# Substitutions in a minibinder against a DUF503 domain-containing protein

The target was a DUF503 domain-containing protein from Kitasatospora.

Target sequence: MNARYVVAVQLTGPPARDRNPHPATVVDLLWAHATTADRLDHVRAPALVTADELELVVLLRAESASDAARTAEGLFSRATRSPALSGWHTAALSVLPLATLDS

Starting minibinder: SEEIERAFEESFERAARAFLRFNRELRAFEEGGEDALEELLEAERAFMRNKREFERRLRAYLEDQERRRRQ

All structures and binding changes reported here are computed predictions, not measurements.

## Around target L96

In trial 1, F47Y+K51H was predicted to impair binding. In helix 2 of the starting design, F47 lay against target L96, and K51 against L96 and L98. The variant could not be placed reliably on the target, so its contacts offered no explanation, and the starting design remained the incumbent.

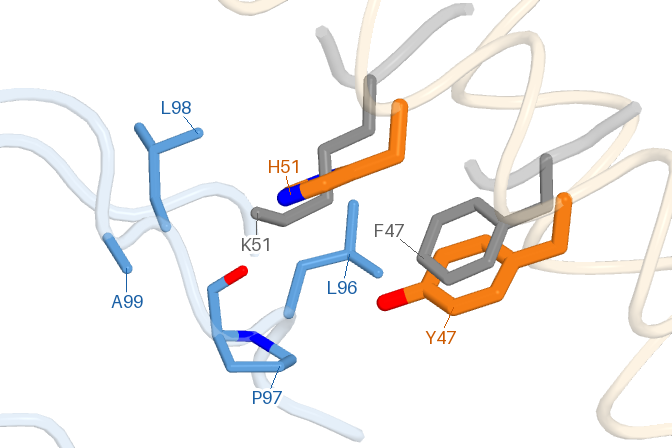
F47Y+K51H near target L96, P97, L98 and A99, with old side chains in gray, new ones in orange and target residues in blue. Only one of the repeated predictions is pictured each time, with dashes for its possible hydrogen bonds; the text counts only contacts that most of the models share.

Predicted binding was much stronger with A15L in trial 2. The alanine, in helix 1, had made no consistent target contact, whereas leucine reached target L96. The larger side chain plausibly buried more of this nonpolar strand residue. A15L was carried forward.

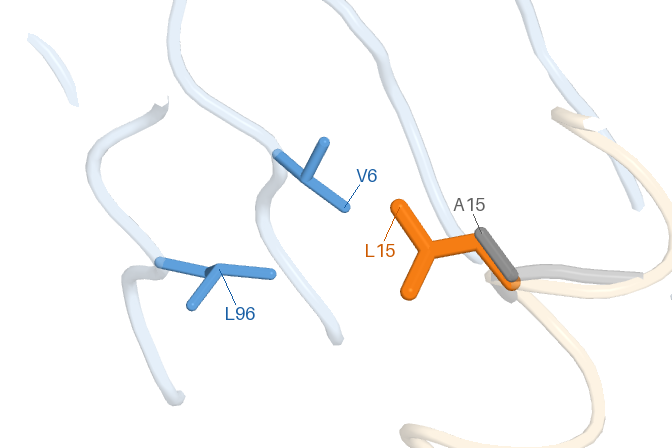
A15L with target V6 and L96.

## The target strands around H42 and R44

Trial 3, F12Q, was predicted to be severely damaging. In helix 1, F12 had rested on target V6, H42, R44, V57, V58 and L59. Glutamine yielded no reliable model of the complex, and a polar amide was probably a poor replacement for an aromatic ring on this largely hydrophobic surface.

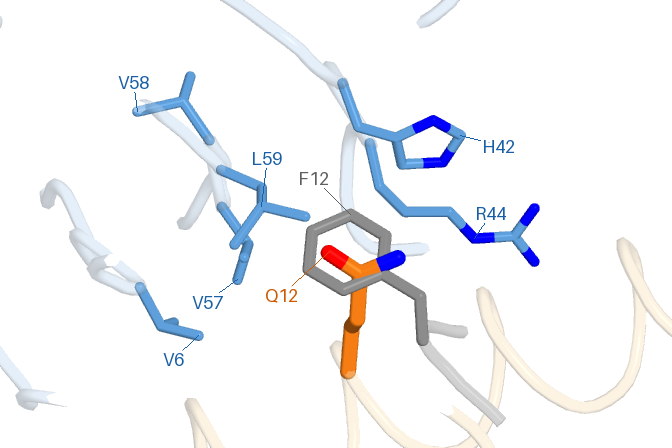
F12Q with target V6, H42, R44, V57, V58 and L59.

In trial 4, E9D+Y61R was predicted to stabilize the complex. Shortening residue 9 exchanged a salt bridge with target R44 for a hydrogen bond to H42. In helix 2, where Y61 had lacked a lasting contact, arginine paired with the oppositely charged target D41. Binder R17 also gained a hydrogen bond to the backbone of target P46. Both substitutions entered the incumbent, with their separate contributions unresolved.

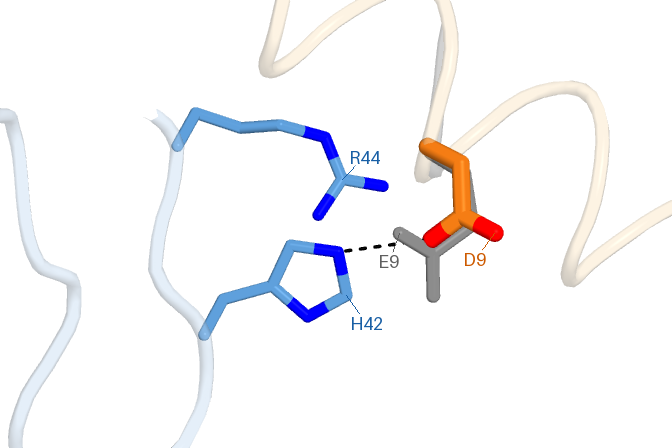
E9D with target H42 and R44.

The reversion D9E, in trial 5, left predicted binding essentially unchanged. Glutamate lost the hydrogen bond to target H42 and only grazed H42 and R44. Either acid therefore appeared acceptable, suggesting that E9D alone did not account for the preceding gain. The incumbent kept D9.

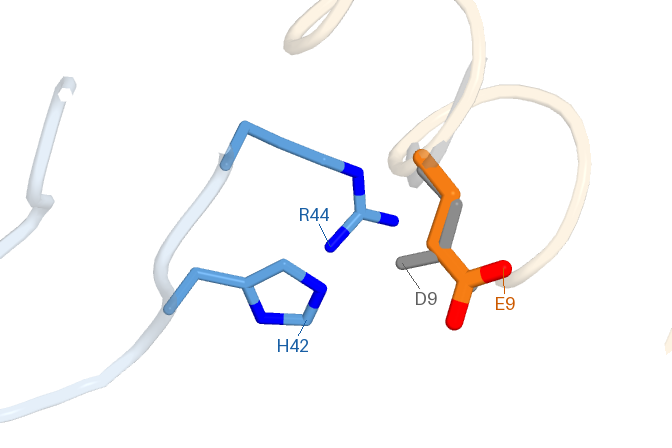
D9E with target H42 and R44.

The predicted effect of F12S+E55R in trial 6 was strongly negative. Serine formed hydrogen bonds to target H42 and R44 but gave up the ring's broad packing. Binder E55 had touched target A99 and hydrogen-bonded to its backbone; arginine bonded to the L98 backbone instead. Binder F8, D9 and R17 also lost interactions with target L59, H42 and P46, respectively. Given trial 3, removal of the ring was a likely cause, although E55R may have contributed.

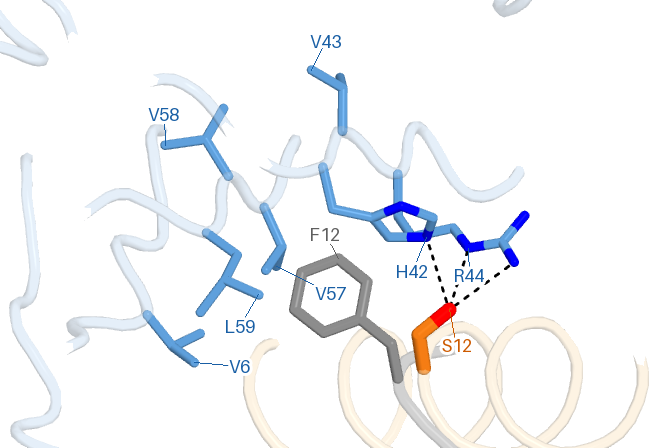
F12S with target V6, H42, V43, R44, V57, V58 and L59.

In trial 7, E13M+F47L was predicted to be advantageous. In helix 1, E13 had formed a salt bridge with target R44; methionine lay along R44 and extended to the loop residue P46, whose ring suits a nonpolar partner. Leucine at 47 preserved the contact with target L96, while binder F19 gained contact with target V95, and binder K51 with L98. The added packing may have outweighed the lost charge pair, but neither substitution was isolated. This variant became the incumbent.

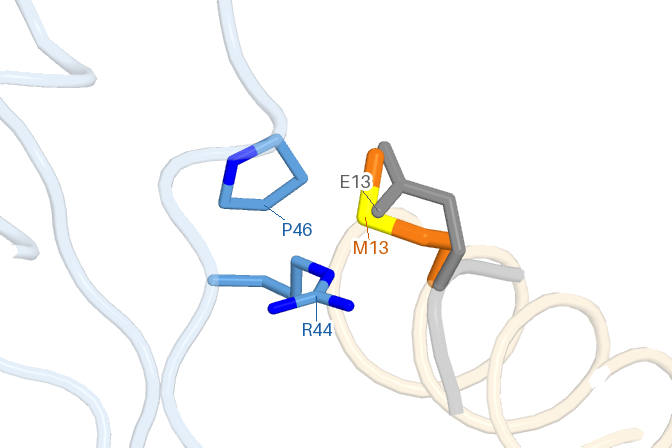
E13M with target R44 and P46.

## Target D41 and the adjoining sheet

R61Y+E66R was predicted to be tolerated in trial 8. Restoring tyrosine removed the salt bridge to target D41, and neither residue at position 66 engaged the target consistently. Binder R17 also lost contact with target P46. The D41 bridge thus seemed dispensable in this background, leaving the source of the gain in trial 4 uncertain. The incumbent was unchanged.

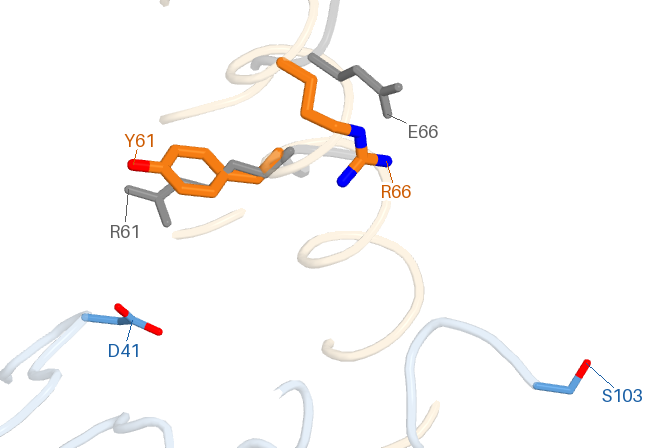
R61Y+E66R with target D41 and S103.

With F12I, in trial 9, predicted binding was weaker. Isoleucine still met target H42, R44 and L59 but no longer reached V6, V57 or V58. Binder F8, D9 and L15 lost their respective contacts with target L59, H42 and L96. Hydrophobicity alone appeared insufficient, probably because a smaller, branched side chain could not cover the same area as the flat ring.

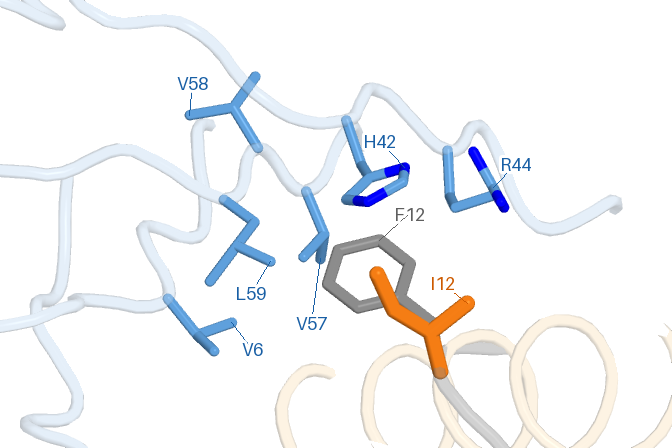
F12I with target V6, H42, R44, V57, V58 and L59.

## Between target V6, P46 and L96

Trial 10, L15N+R24M, had little predicted effect and was not retained. Asparagine only brushed target V6 and L96, in place of leucine's packing against L96, and methionine abolished the salt bridge from binder position 24 to target E55. Contacts from binder F12 to target V6 and from binder R17 to target P46 also disappeared. The contacts did not explain this tolerance after the large gain from A15L; the substitutions adopted since may have made L15 less important.

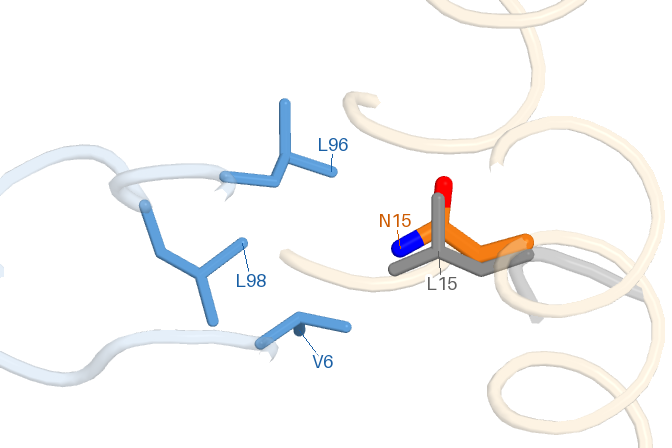
L15N with target V6, L96 and L98.

In trial 11, F12L+A16G was predicted to destabilize the complex. Of the ring's partners, leucine kept only target H42 and R44. Binder A16 had fitted against target P46 and V57, which glycine scarcely reached. Binder L20 shifted from target P46 to A8, and the F8 contact with target L59 and the D9 bond to target H42 were lost. Both substitutions removed nonpolar bulk, and glycine can also loosen a helix, so either could have been responsible.

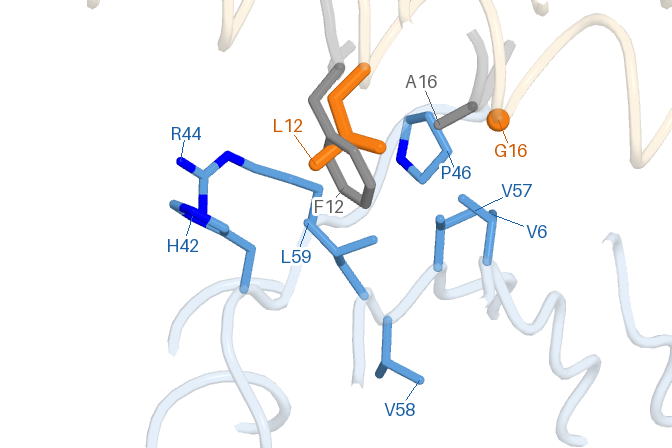
F12L+A16G with target V6, H42, R44, P46, V57, V58 and L59.

## The edges of the interface

Predicted binding was about the same with R17M+L62A in trial 12, and the incumbent stood. Methionine contacted target P46 as arginine had, suggesting that the hydrocarbon portion of the side chain sufficed. In helix 2, alanine gave up leucine's contact with target R4 and only skimmed L101. Neither this loss nor that of the contact between binder A16 and target P46 carried an evident cost.

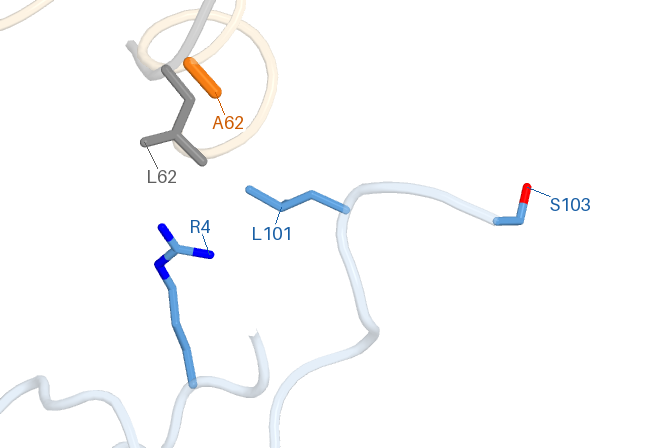
L62A with target R4, L101 and S103.

In trial 13, F19Y+L20V was predicted to be neutral. Tyrosine kept the ring's packing against target V6, A8, S94 and L96, though not V95, and added hydrogen bonds to S94 and the backbone of S94, V95 and L96. Valine at 20 retained target E55 but exchanged P46 and V57 for L48, while binder L15 lost target L96. The new bonds may have offset lost packing or merely replaced bonds to water. Neither substitution was adopted.

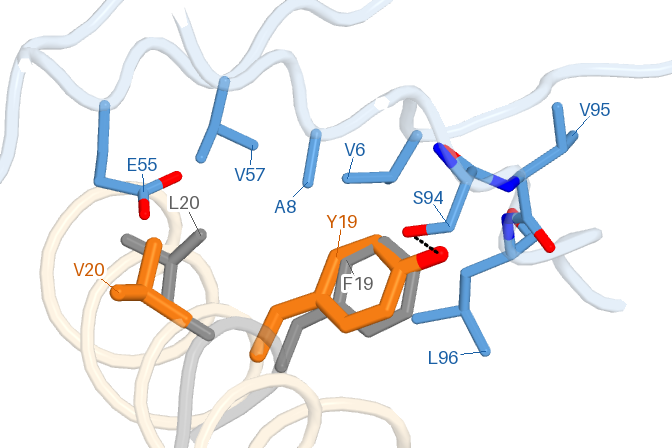
F19Y+L20V with target V6, A8, E55, V57, S94, V95 and L96.

## The surface around target H42 and L59

F12K+L62Q, in trial 14, was predicted to impair binding severely. No dependable bound structure emerged to show what replaced the F12 packing or the L62 contact with target R4. Since position 62 had accepted alanine, lysine was the likelier cause: it would bring a positive charge onto a hydrophobic patch beside target R44.

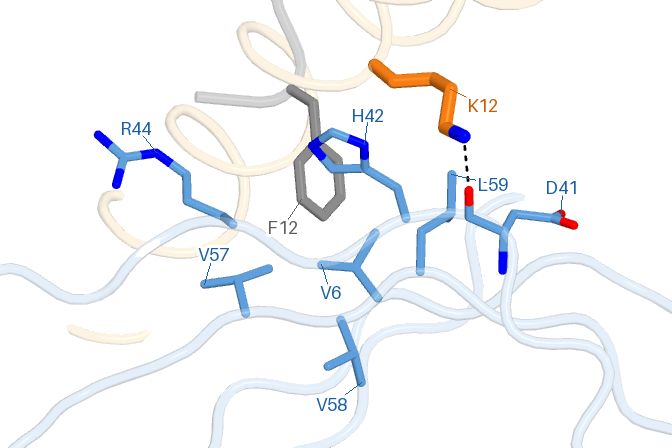
F12K with target V6, D41, H42, R44, V57, V58 and L59.

Trial 15, F12W+R61E, gave much weaker predicted binding. Tryptophan reached the same target residues as phenylalanine, but binder F8, D9 and M13 lost target L59, H42 and P46, respectively, suggesting that the larger ring displaced its neighbors. Glutamate at 61 removed the salt bridge to target D41. That bridge had seemed dispensable in trial 8, but an acid could also repel D41, so the loss could not be assigned to tryptophan alone.

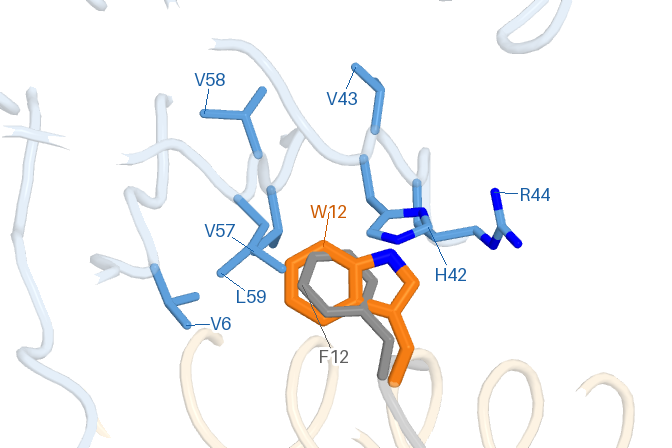
F12W with target V6, H42, V43, R44, V57, V58 and L59.

## Target P46 and E55

In trial 16, M13V+R24H was predicted to be tolerated, without displacing the incumbent. Valine stayed against target R44 but fell short of P46, and histidine did not replace the salt bridge from binder R24 to target E55. Methionine's extra reach thus appeared unnecessary and, as in trial 10, so did the bridge.

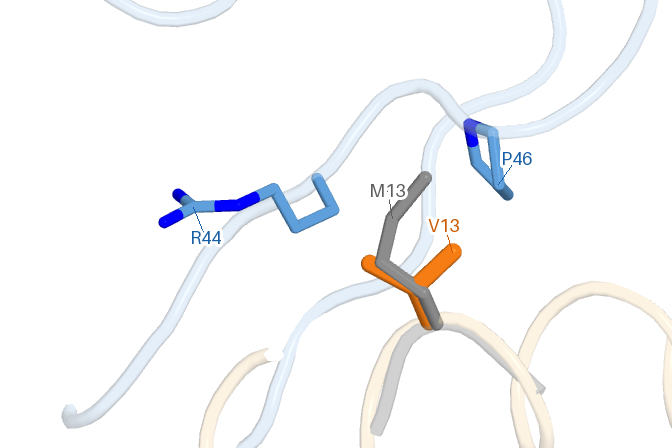
M13V with target R44 and P46.

L20M made no appreciable difference to predicted binding in trial 17. Like leucine, methionine lay against target P46, E55 and V57, although binder R17 lost contact with P46. The site appeared to accept either of these similarly sized hydrophobic residues, and L20 was kept.

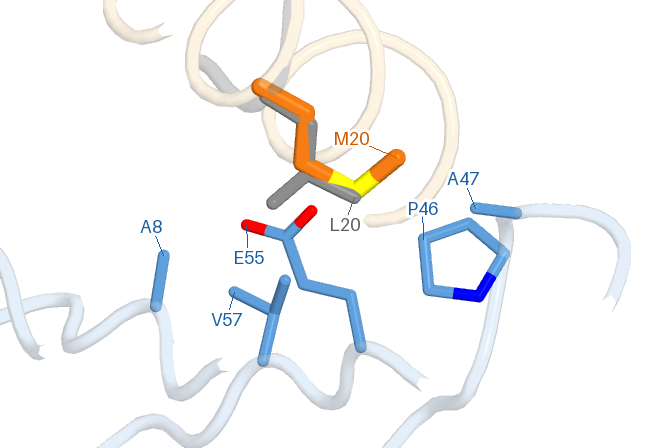
L20M with target A8, P46, A47, E55 and V57.

## The resulting interface

The best design was the trial 7 variant, carrying E9D+E13M+A15L+F47L+Y61R. Its complex was modelled with confidence, and its predicted binding was much stronger than that of the starting design.

Final minibinder: SEEIERAFDESFMRLARAFLRFNRELRAFEEGGEDALEELLEAERALMRNKREFERRLRARLEDQERRRRQ

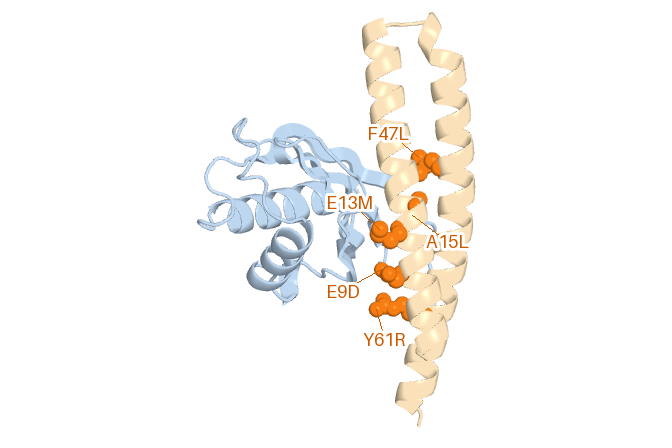
The final complex, with the target in pale blue, the binder in pale orange and side chains that differ from the start as orange spheres.

The predictions favored phenylalanine at binder position 12, covering target V6, H42, R44 and V57 to L59. Every variant that replaced it had weaker predicted binding, with the largest losses among those carrying polar, charged or larger side chains, although several included another substitution. Around target L96, the predictions favored leucine over alanine at 15 and accepted an aromatic F or Y at 19. Asparagine at 15 was also tolerated in a later pair.

Near target R44 and P46, the models accepted either acid at 9 and nonpolar side chains at 13, 17 and 20. Helix 2 covered target L96 to L101 through L47, K51, F54 and L58, though F54 and L58 were never varied. Salt bridges to target D41 and E55 appeared optional. Overall, the predictions favored close nonpolar packing over added polar contacts, and argued against replacing F12 or introducing F47Y+K51H together.